Side-chain replacements in a nanobody designed against MopA

The target is the molybdenum-pterin-binding protein MopA from Alphaproteobacteria.

Target sequence: MKDDLSVNKDISLRINLGTRPIFGHGKAKLLDAILVHGSISAAARKIGMSYRRAWLLTDAMNQDFKSPLIESSLGGKGGGGAKLTEEGIKVLNLFRSMEKKAQKSLINEKKLFSSFINFNDEE

Starting nanobody, numbered sequentially and not by an antibody scheme: EVQLVESGGGVVQPGGSLRLSCAASGFILSDYTMYWYRQAAGIERELIASIDSDGDTFYADSVKGRFTISRDNSENTMYLQMNSLRAEDTGLYYCVKPMEITEEVIRSKNNFHWGQGTLVTVSS

Computed backbone of the complex, before any changes:
Amino acid sequence: MKDDLSVNKDISLRINLGTRPIFGHGKAKLLDAILVHGSISAAARKIGMSYRRAWLLTDAMNQDFKSPLIESSLGGKGGGGAKLTEEGIKVLNLFRSMEKKAQKSLINEKKLFSSFINFNDEE
Amino acid sequence: EVQLVESGGGVVQPGGSLRLSCAASGFILSDYTMYWYRQAAGIERELIASIDSDGDTFYADSVKGRFTISRDNSENTMYLQMNSLRAEDTGLYYCVKPMEITEEVIRSKNNFHWGQGTLVTVSS
């Protein structure tokens, strides 16, 4: 039902420290992709992100958290190996839990908000 | 209580197919990123596929194009369709769920619930 936000995943969570973005949906998707693909370049291709942007996001995450979230290795199989650290897995899992809570807690408000949205531009 | 019950493993010839199932209880499967891992004898567990709450899927290069992860939300069940099986696919296949986040979980090394596994043997 395209007339109702409550049946779609339409809310995006972003964690900031002041004006500095720390973590959000895009970084979480990149971590998911790195976890399975084992490389930044392969992960970037899967999610439709440039390699340069993917690399900058991994670098930012490794600087913005107390411990690195991604570790890279030279000579990795498939060209430039990467994997999530234990900290990276915990941060990813916690963020996904926060997203789930936000979506569930706002079901009624999303439905109300839908009454203001023009869903008909495809027709 | 979280329970993950894998089934569908068996013995199959190279080039064959199997479909694994993971019946979940104690949580809504579609609320979480769910994983398939496998482990061959004497080797570390390998993450081979995931499906996130958006329905987006990711695959290790070793299985890409041959395996398909999916779920059926009405059955609270995750699947792994395995085609073009090879000898190196032999192993114990696990259904895996992230643990609910608590301060205790954050401090521990235990980040996931694991099923008991289902055995896949690919042999000529």

All structures and effects on binding described here are computed predictions, not laboratory measurements.

The Ser50Thr variant, altered in the binder's CDR2, is predicted to bind less well than the starting design, which serves as the reference until a variant surpasses it. Ser50 only grazes Val36 of the target. Threonine keeps the hydroxyl and adds a methyl group, yet the model can no longer place the binder with confidence, so there are no new contacts to explain the loss. Ser50 stays.

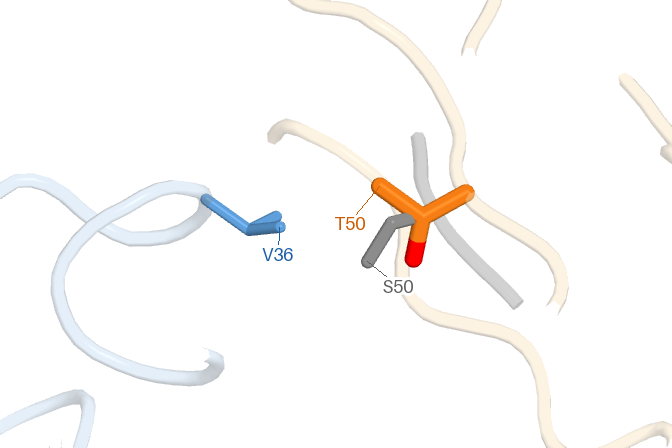
Ser50Thr beside target Val36, with the old side chain in gray, the new one in orange and the target residue in blue. Throughout, dashed lines are the polar contacts of just the one model drawn; the text counts only contacts that most of the models share.

Once Ser50Asp is introduced, the nanobody becomes a weaker binder in the prediction, again without a reliable pose. Aspartate would bring a charge close to the target's nonpolar Val36, and the cost of stripping water from it may contribute, although charge cannot account for the threonine result. The reference is unchanged.

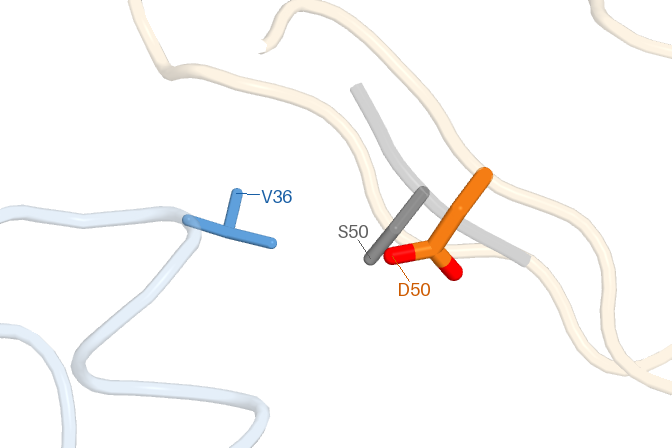
Ser50Asp beside target Val36.

Introduced into CDR2, Asp54Ile is a setback for predicted binding. In the reference, Asp54 rests against target Lys9 and forms a salt bridge with target Lys29. The variant's placement is uncertain, but a branched hydrocarbon with no polar group is plausibly a poor partner for this lysine-bearing surface. Asp54 is retained.

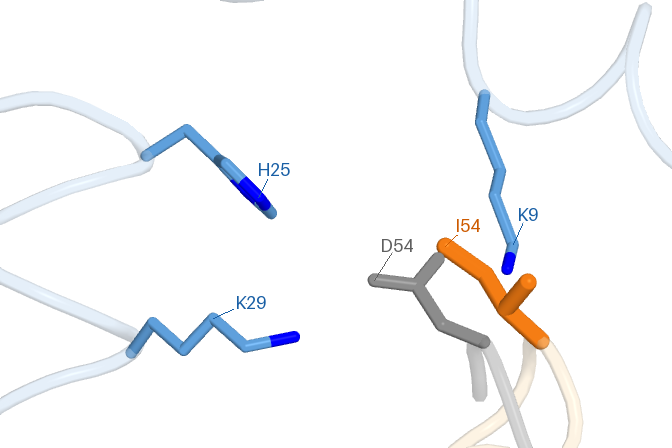
Asp54Ile with target Lys9, His25 and Lys29.

Per the model, binding moves downward after Ser50Gly and Tyr59Asp are made together. Glycine removes the side chain that brushes target Val36, while aspartate replaces an aromatic residue that has a backbone hydrogen bond with target His37. No dependable pose emerges, and the loss cannot be assigned to either replacement alone. Neither is kept.

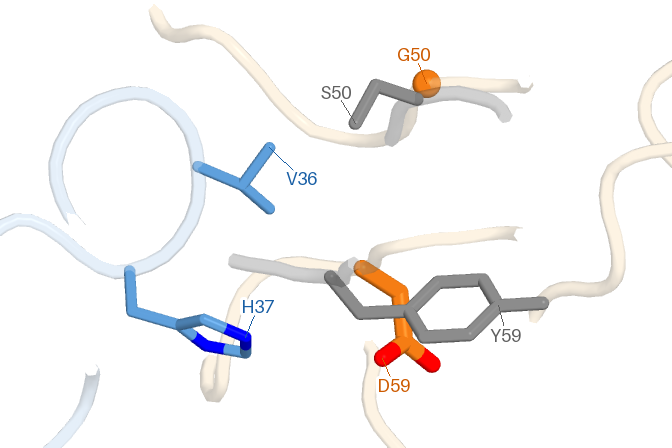
Tyr59Asp and Ser50Gly with target Val36 and His37.

Phe58Met, in CDR2, is predicted to make the nanobody bind the target better. Phe58 lies against the target's helical residues Asp32, Ala33, Val36, Lys46 and Ile47, and methionine keeps all of these contacts except Ile47. Elsewhere, binder Asn111 gains a backbone hydrogen bond with target Asn93, and binder Asp52 no longer sits near the like charge of target Asp32. The salt bridge from Asp54 to target Lys29 and the bond from Tyr59 to target His37 are lost. A flexible nonpolar chain may let the binder settle more comfortably than a rigid ring does. This variant becomes the reference.

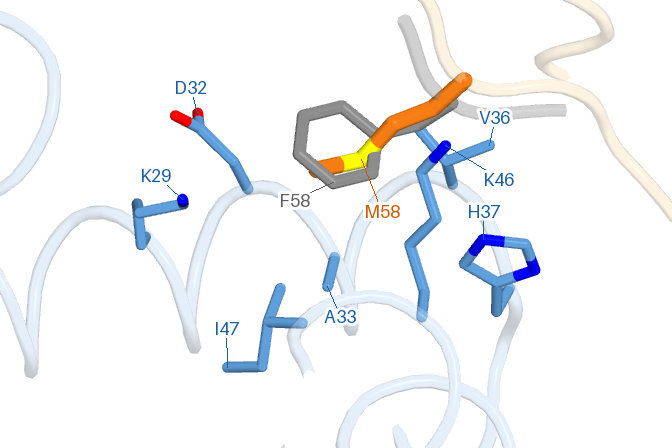
Phe58Met among target Lys29, Asp32, Ala33, Val36, His37, Lys46 and Ile47.

With Phe112Tyr, in CDR3, interaction with the target is expected to be essentially unaffected. Either ring rests on target Ile89, and the added hydroxyl makes no modelled hydrogen bond across the interface. The reference keeps Phe112.

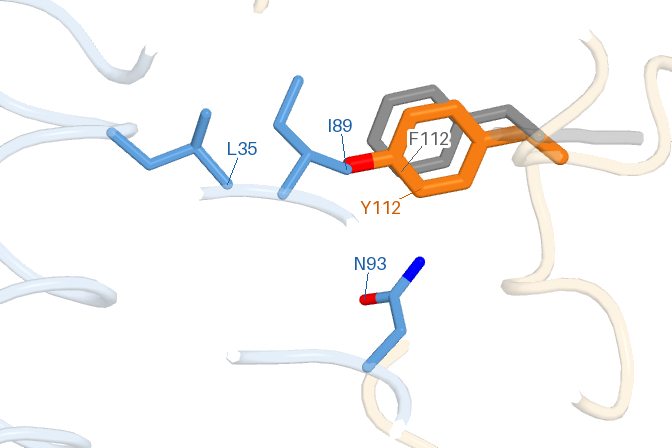
Phe112Tyr with target Leu35, Ile89 and Asn93.

The Ile106Tyr variant's predicted binding falls far below that of the reference. Ile106, in CDR3, makes only glancing contact with target Lys90, and with tyrosine there the binder has no convincing placement. The large ring may be hard to accommodate in the loop, but so light a contact does not itself explain the size of the loss. The replacement is dropped.

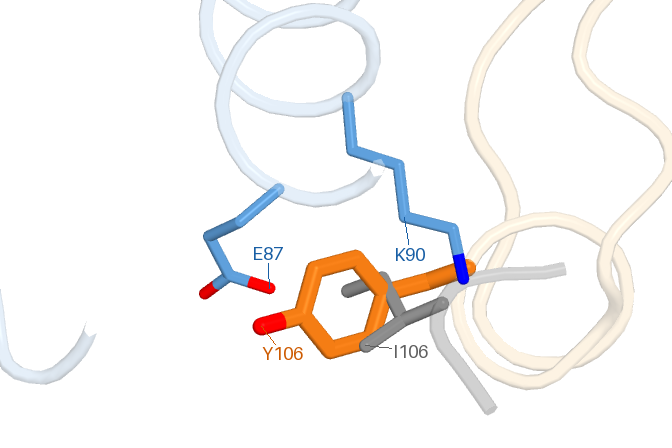
Ile106Tyr with target Glu87 and Lys90.

Once Asn111Trp is introduced, the modelled binder becomes much weaker. Asn111 ties CDR3 to a target helix through a hydrogen bond to Glu86, close contact with Ile89 and a backbone hydrogen bond with Asn93. The variant cannot be positioned reliably. Tryptophan probably cannot reproduce the bonding of the small amide or fit into the same space, and Asn111 stays.

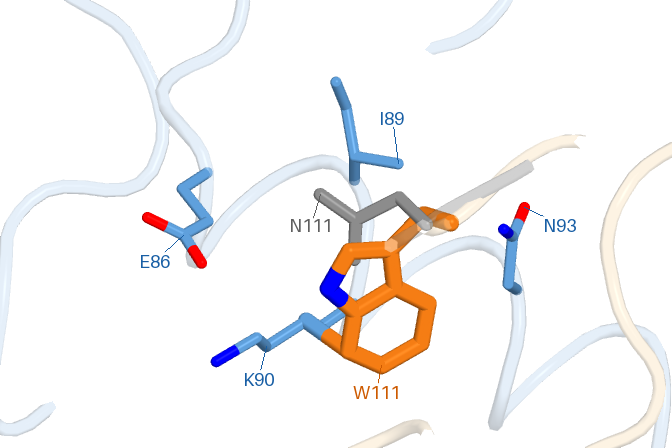
Asn111Trp with target Glu86, Ile89, Lys90 and Asn93.

Introduced together, Ser108Gln and Phe112Ile are a large setback for computed binding. In the reference, Ser108 has a backbone hydrogen bond with target Lys90, and Phe112 leans on target Ile89. The variant yields no trustworthy pose. The longer side chain at 108, the missing ring at 112 or both could be responsible, and both replacements are discarded.

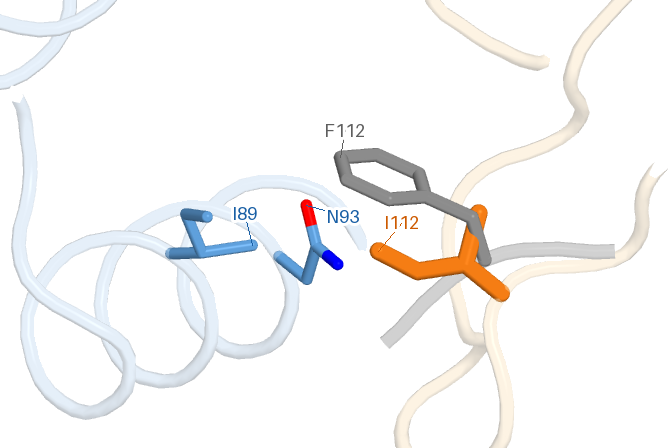
Phe112Ile with target Ile89 and Asn93, the variant being laid onto the earlier design's pose.

Per the model, binding after Tyr59Arg and Ile106Leu moves upward relative to the reference. Arg59, like the tyrosine before it, only skims target Val36 and His37. Leu106, however, lies against target Lys90 and has a backbone hydrogen bond with it, where isoleucine hardly reached. Moving the side-chain branch away from the backbone may help the loop approach the lysine, whose long stem offers a nonpolar surface. The visible change is thus at 106, but neither replacement is tested alone. Both enter the reference alongside Met58.

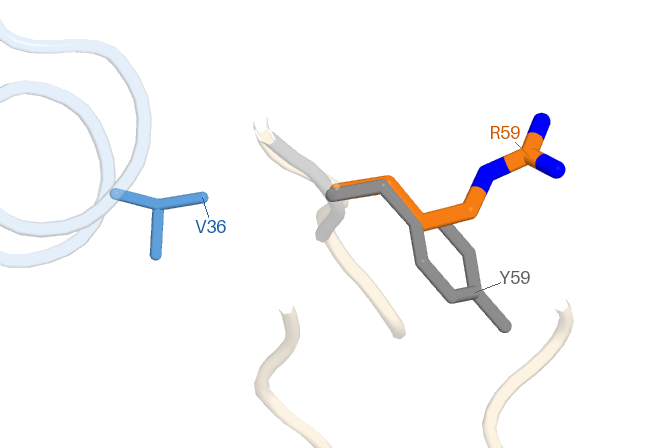
Tyr59Arg beside target Val36.

Phe112Tyr, now made in the reference carrying Arg59 and Leu106, is predicted to make the nanobody bind better. The ring sits on target Ile89 before and after, so the contacts do not explain the gain. The same replacement was neutral earlier, which suggests that its value depends on the surrounding sequence. Tyr112 joins the reference.

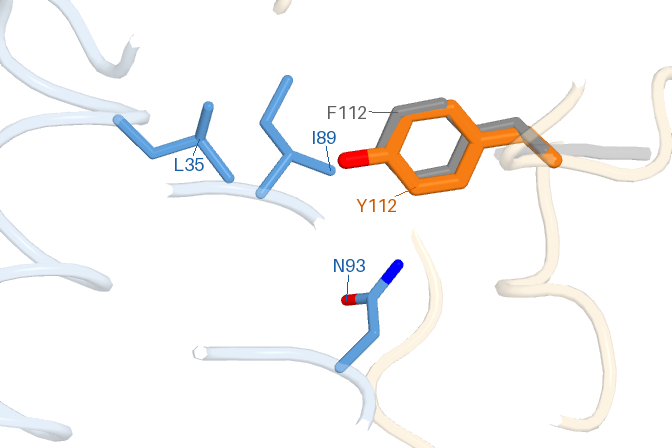
Phe112Tyr with target Leu35, Ile89 and Asn93.

With Ser108Tyr, interaction with the target is expected to be strongly disfavoured. The backbone hydrogen bond with target Lys90 survives, but nearby binder Asn111 loses both its hydrogen bond to target Glu86 and its contact with target Ile89. A bulky residue at 108 may therefore act indirectly by reshaping CDR3, a reading consistent with the earlier variant containing Gln108. Ser108 is retained.

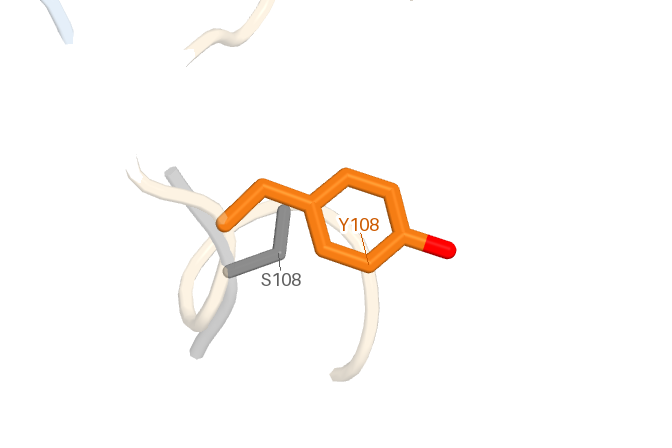
Ser108Tyr, with no target residue near enough to be drawn.

The variant combining Arg59Leu and Asn111Val underperforms the reference in predicted binding. Position 59 remains at the fringe of target Val36 and His37. Asn111 in this reference hydrogen-bonds to target Glu86 and Lys90, whereas valine lies against Ile89 and Lys90 and makes neither bond. Binder Glu100 gains a hydrogen bond to target Ser97, and binder Lys109 meets target Glu86, without making up the difference. Loss of the amide is a likely cause, although an effect of Leu59 cannot be excluded. Neither replacement is kept.

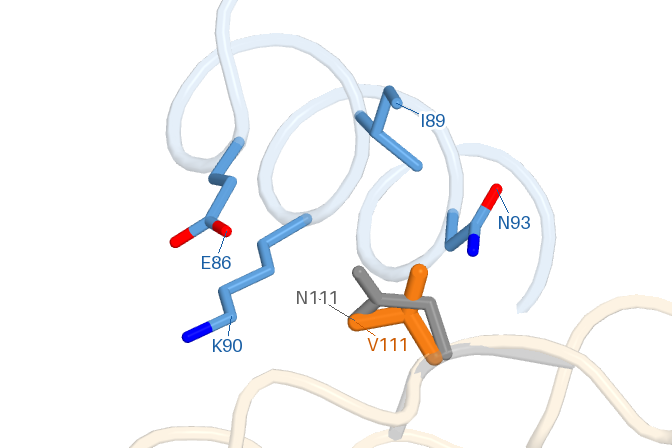
Asn111Val with target Glu86, Ile89, Lys90 and Asn93.

Once Asp54Tyr is introduced, the binder is predicted to be neither appreciably tighter nor weaker. Asp54 in this reference touches Asn8 and Lys9 in a target loop. Tyrosine keeps both contacts, reaches target His25 and hydrogen-bonds to target Glu99, while binder Met58 gains contact with target Lys29. Its hydroxyl may suit this polar region better than isoleucine did, but additional contacts need not mean better binding. Asp54 stays.

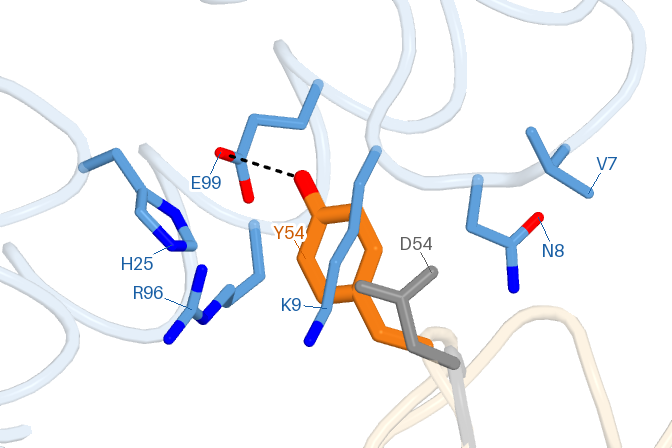
Asp54Tyr among target Val7, Asn8, Lys9, His25, Arg96 and Glu99.

Introduced as a pair, Met58Phe and Ile101Phe are a large setback for modelled binding. Phe58 adds target His37 and Ile47 to the contacts made by methionine, while Phe101, in CDR3, keeps target Leu94 but exchanges Asn93 for Lys90. In CDR2, Asp54 regains its salt bridge with target Lys29 while leaving Lys9, and Arg59 gains a backbone hydrogen bond with target His37. In CDR3, Leu106 loses its packing against target Lys90, and Asn111 its bond to target Glu86. The binder seems to gain CDR2 contacts at the expense of CDR3. This agrees with the earlier preference for Met58, but the share due to Phe101 is unknown. The reference stands.

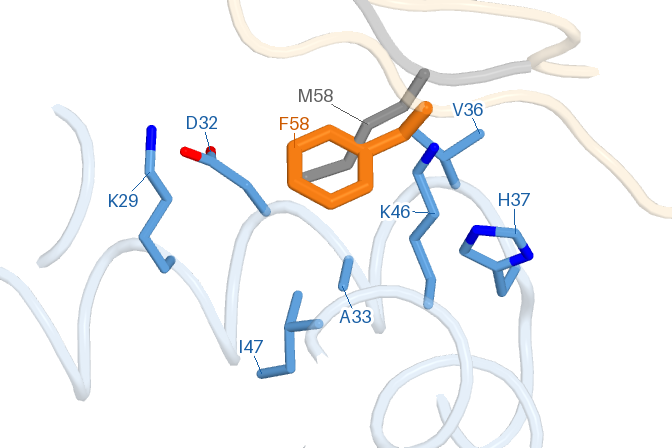
Met58Phe among target Lys29, Asp32, Ala33, Val36, His37, Lys46 and Ile47.

Per the model, binding moves downward after Ser50Phe. The ring presses against target Asp32 and Val36, where serine only brushed the valine. Binder Met58 exchanges target Asp32 for His37, binder Thr57 loses its backbone hydrogen bond with target Lys46, and binder Lys64 comes near that same positive charge. The ring appears to win its contacts by displacing its neighbours, and it is not kept.

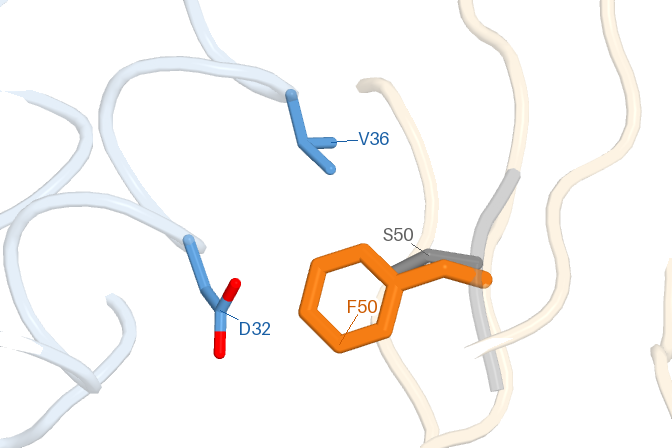
Ser50Phe with target Asp32 and Val36.

The best design overall carries Phe58Met, Tyr59Arg, Ile106Leu and Phe112Tyr. It ranks far above the starting nanobody in predicted binding, and its interface is modelled with moderate confidence.

Final sequence: EVQLVESGGGVVQPGGSLRLSCAASGFILSDYTMYWYRQAAGIERELIASIDSDGDTMRADSVKGRFTISRDNSENTMYLQMNSLRAEDTGLYYCVKPMEITEEVLRSKNNYHWGQGTLVTVSS

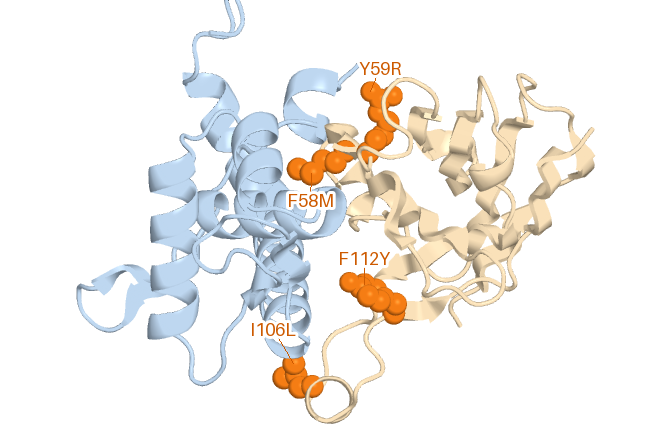
The whole final complex, with the target in pale blue, the binder in pale orange and the side chains that differ from the start as orange spheres.

The predictions favour a binder that engages two helical regions of MopA at once. In the first, flexible, nonpolar Met58 covers target Asp32, Ala33, Val36 and Lys46, and is preferred to phenylalanine. The binder's Tyr35 and Leu47 meet target Leu35, its Asp56 pairs with target Lys29, and its Thr57 has a backbone hydrogen bond with target Lys46. Serine is preferred to every alternative tried at binder position 50, while position 54 accepts aspartate or tyrosine. Arg59 is carried along with little direct contact.

In the second region, CDR3 follows the target from Glu86 to Leu94. The favoured binder has aliphatic side chains at 101 and 106, a small serine at 108, a hydrogen-bonding asparagine at 111 and an aromatic ring, here tyrosine, at 112. Further along, the binder's acidic Glu100 and Asp31 pair with target Lys100 and Lys104, respectively. The predictions argue against large rings at binder positions 50, 106, 108 and 111, against isoleucine at 54, and against added contacts that come at the cost of the hydrogen bonds made by Asn111.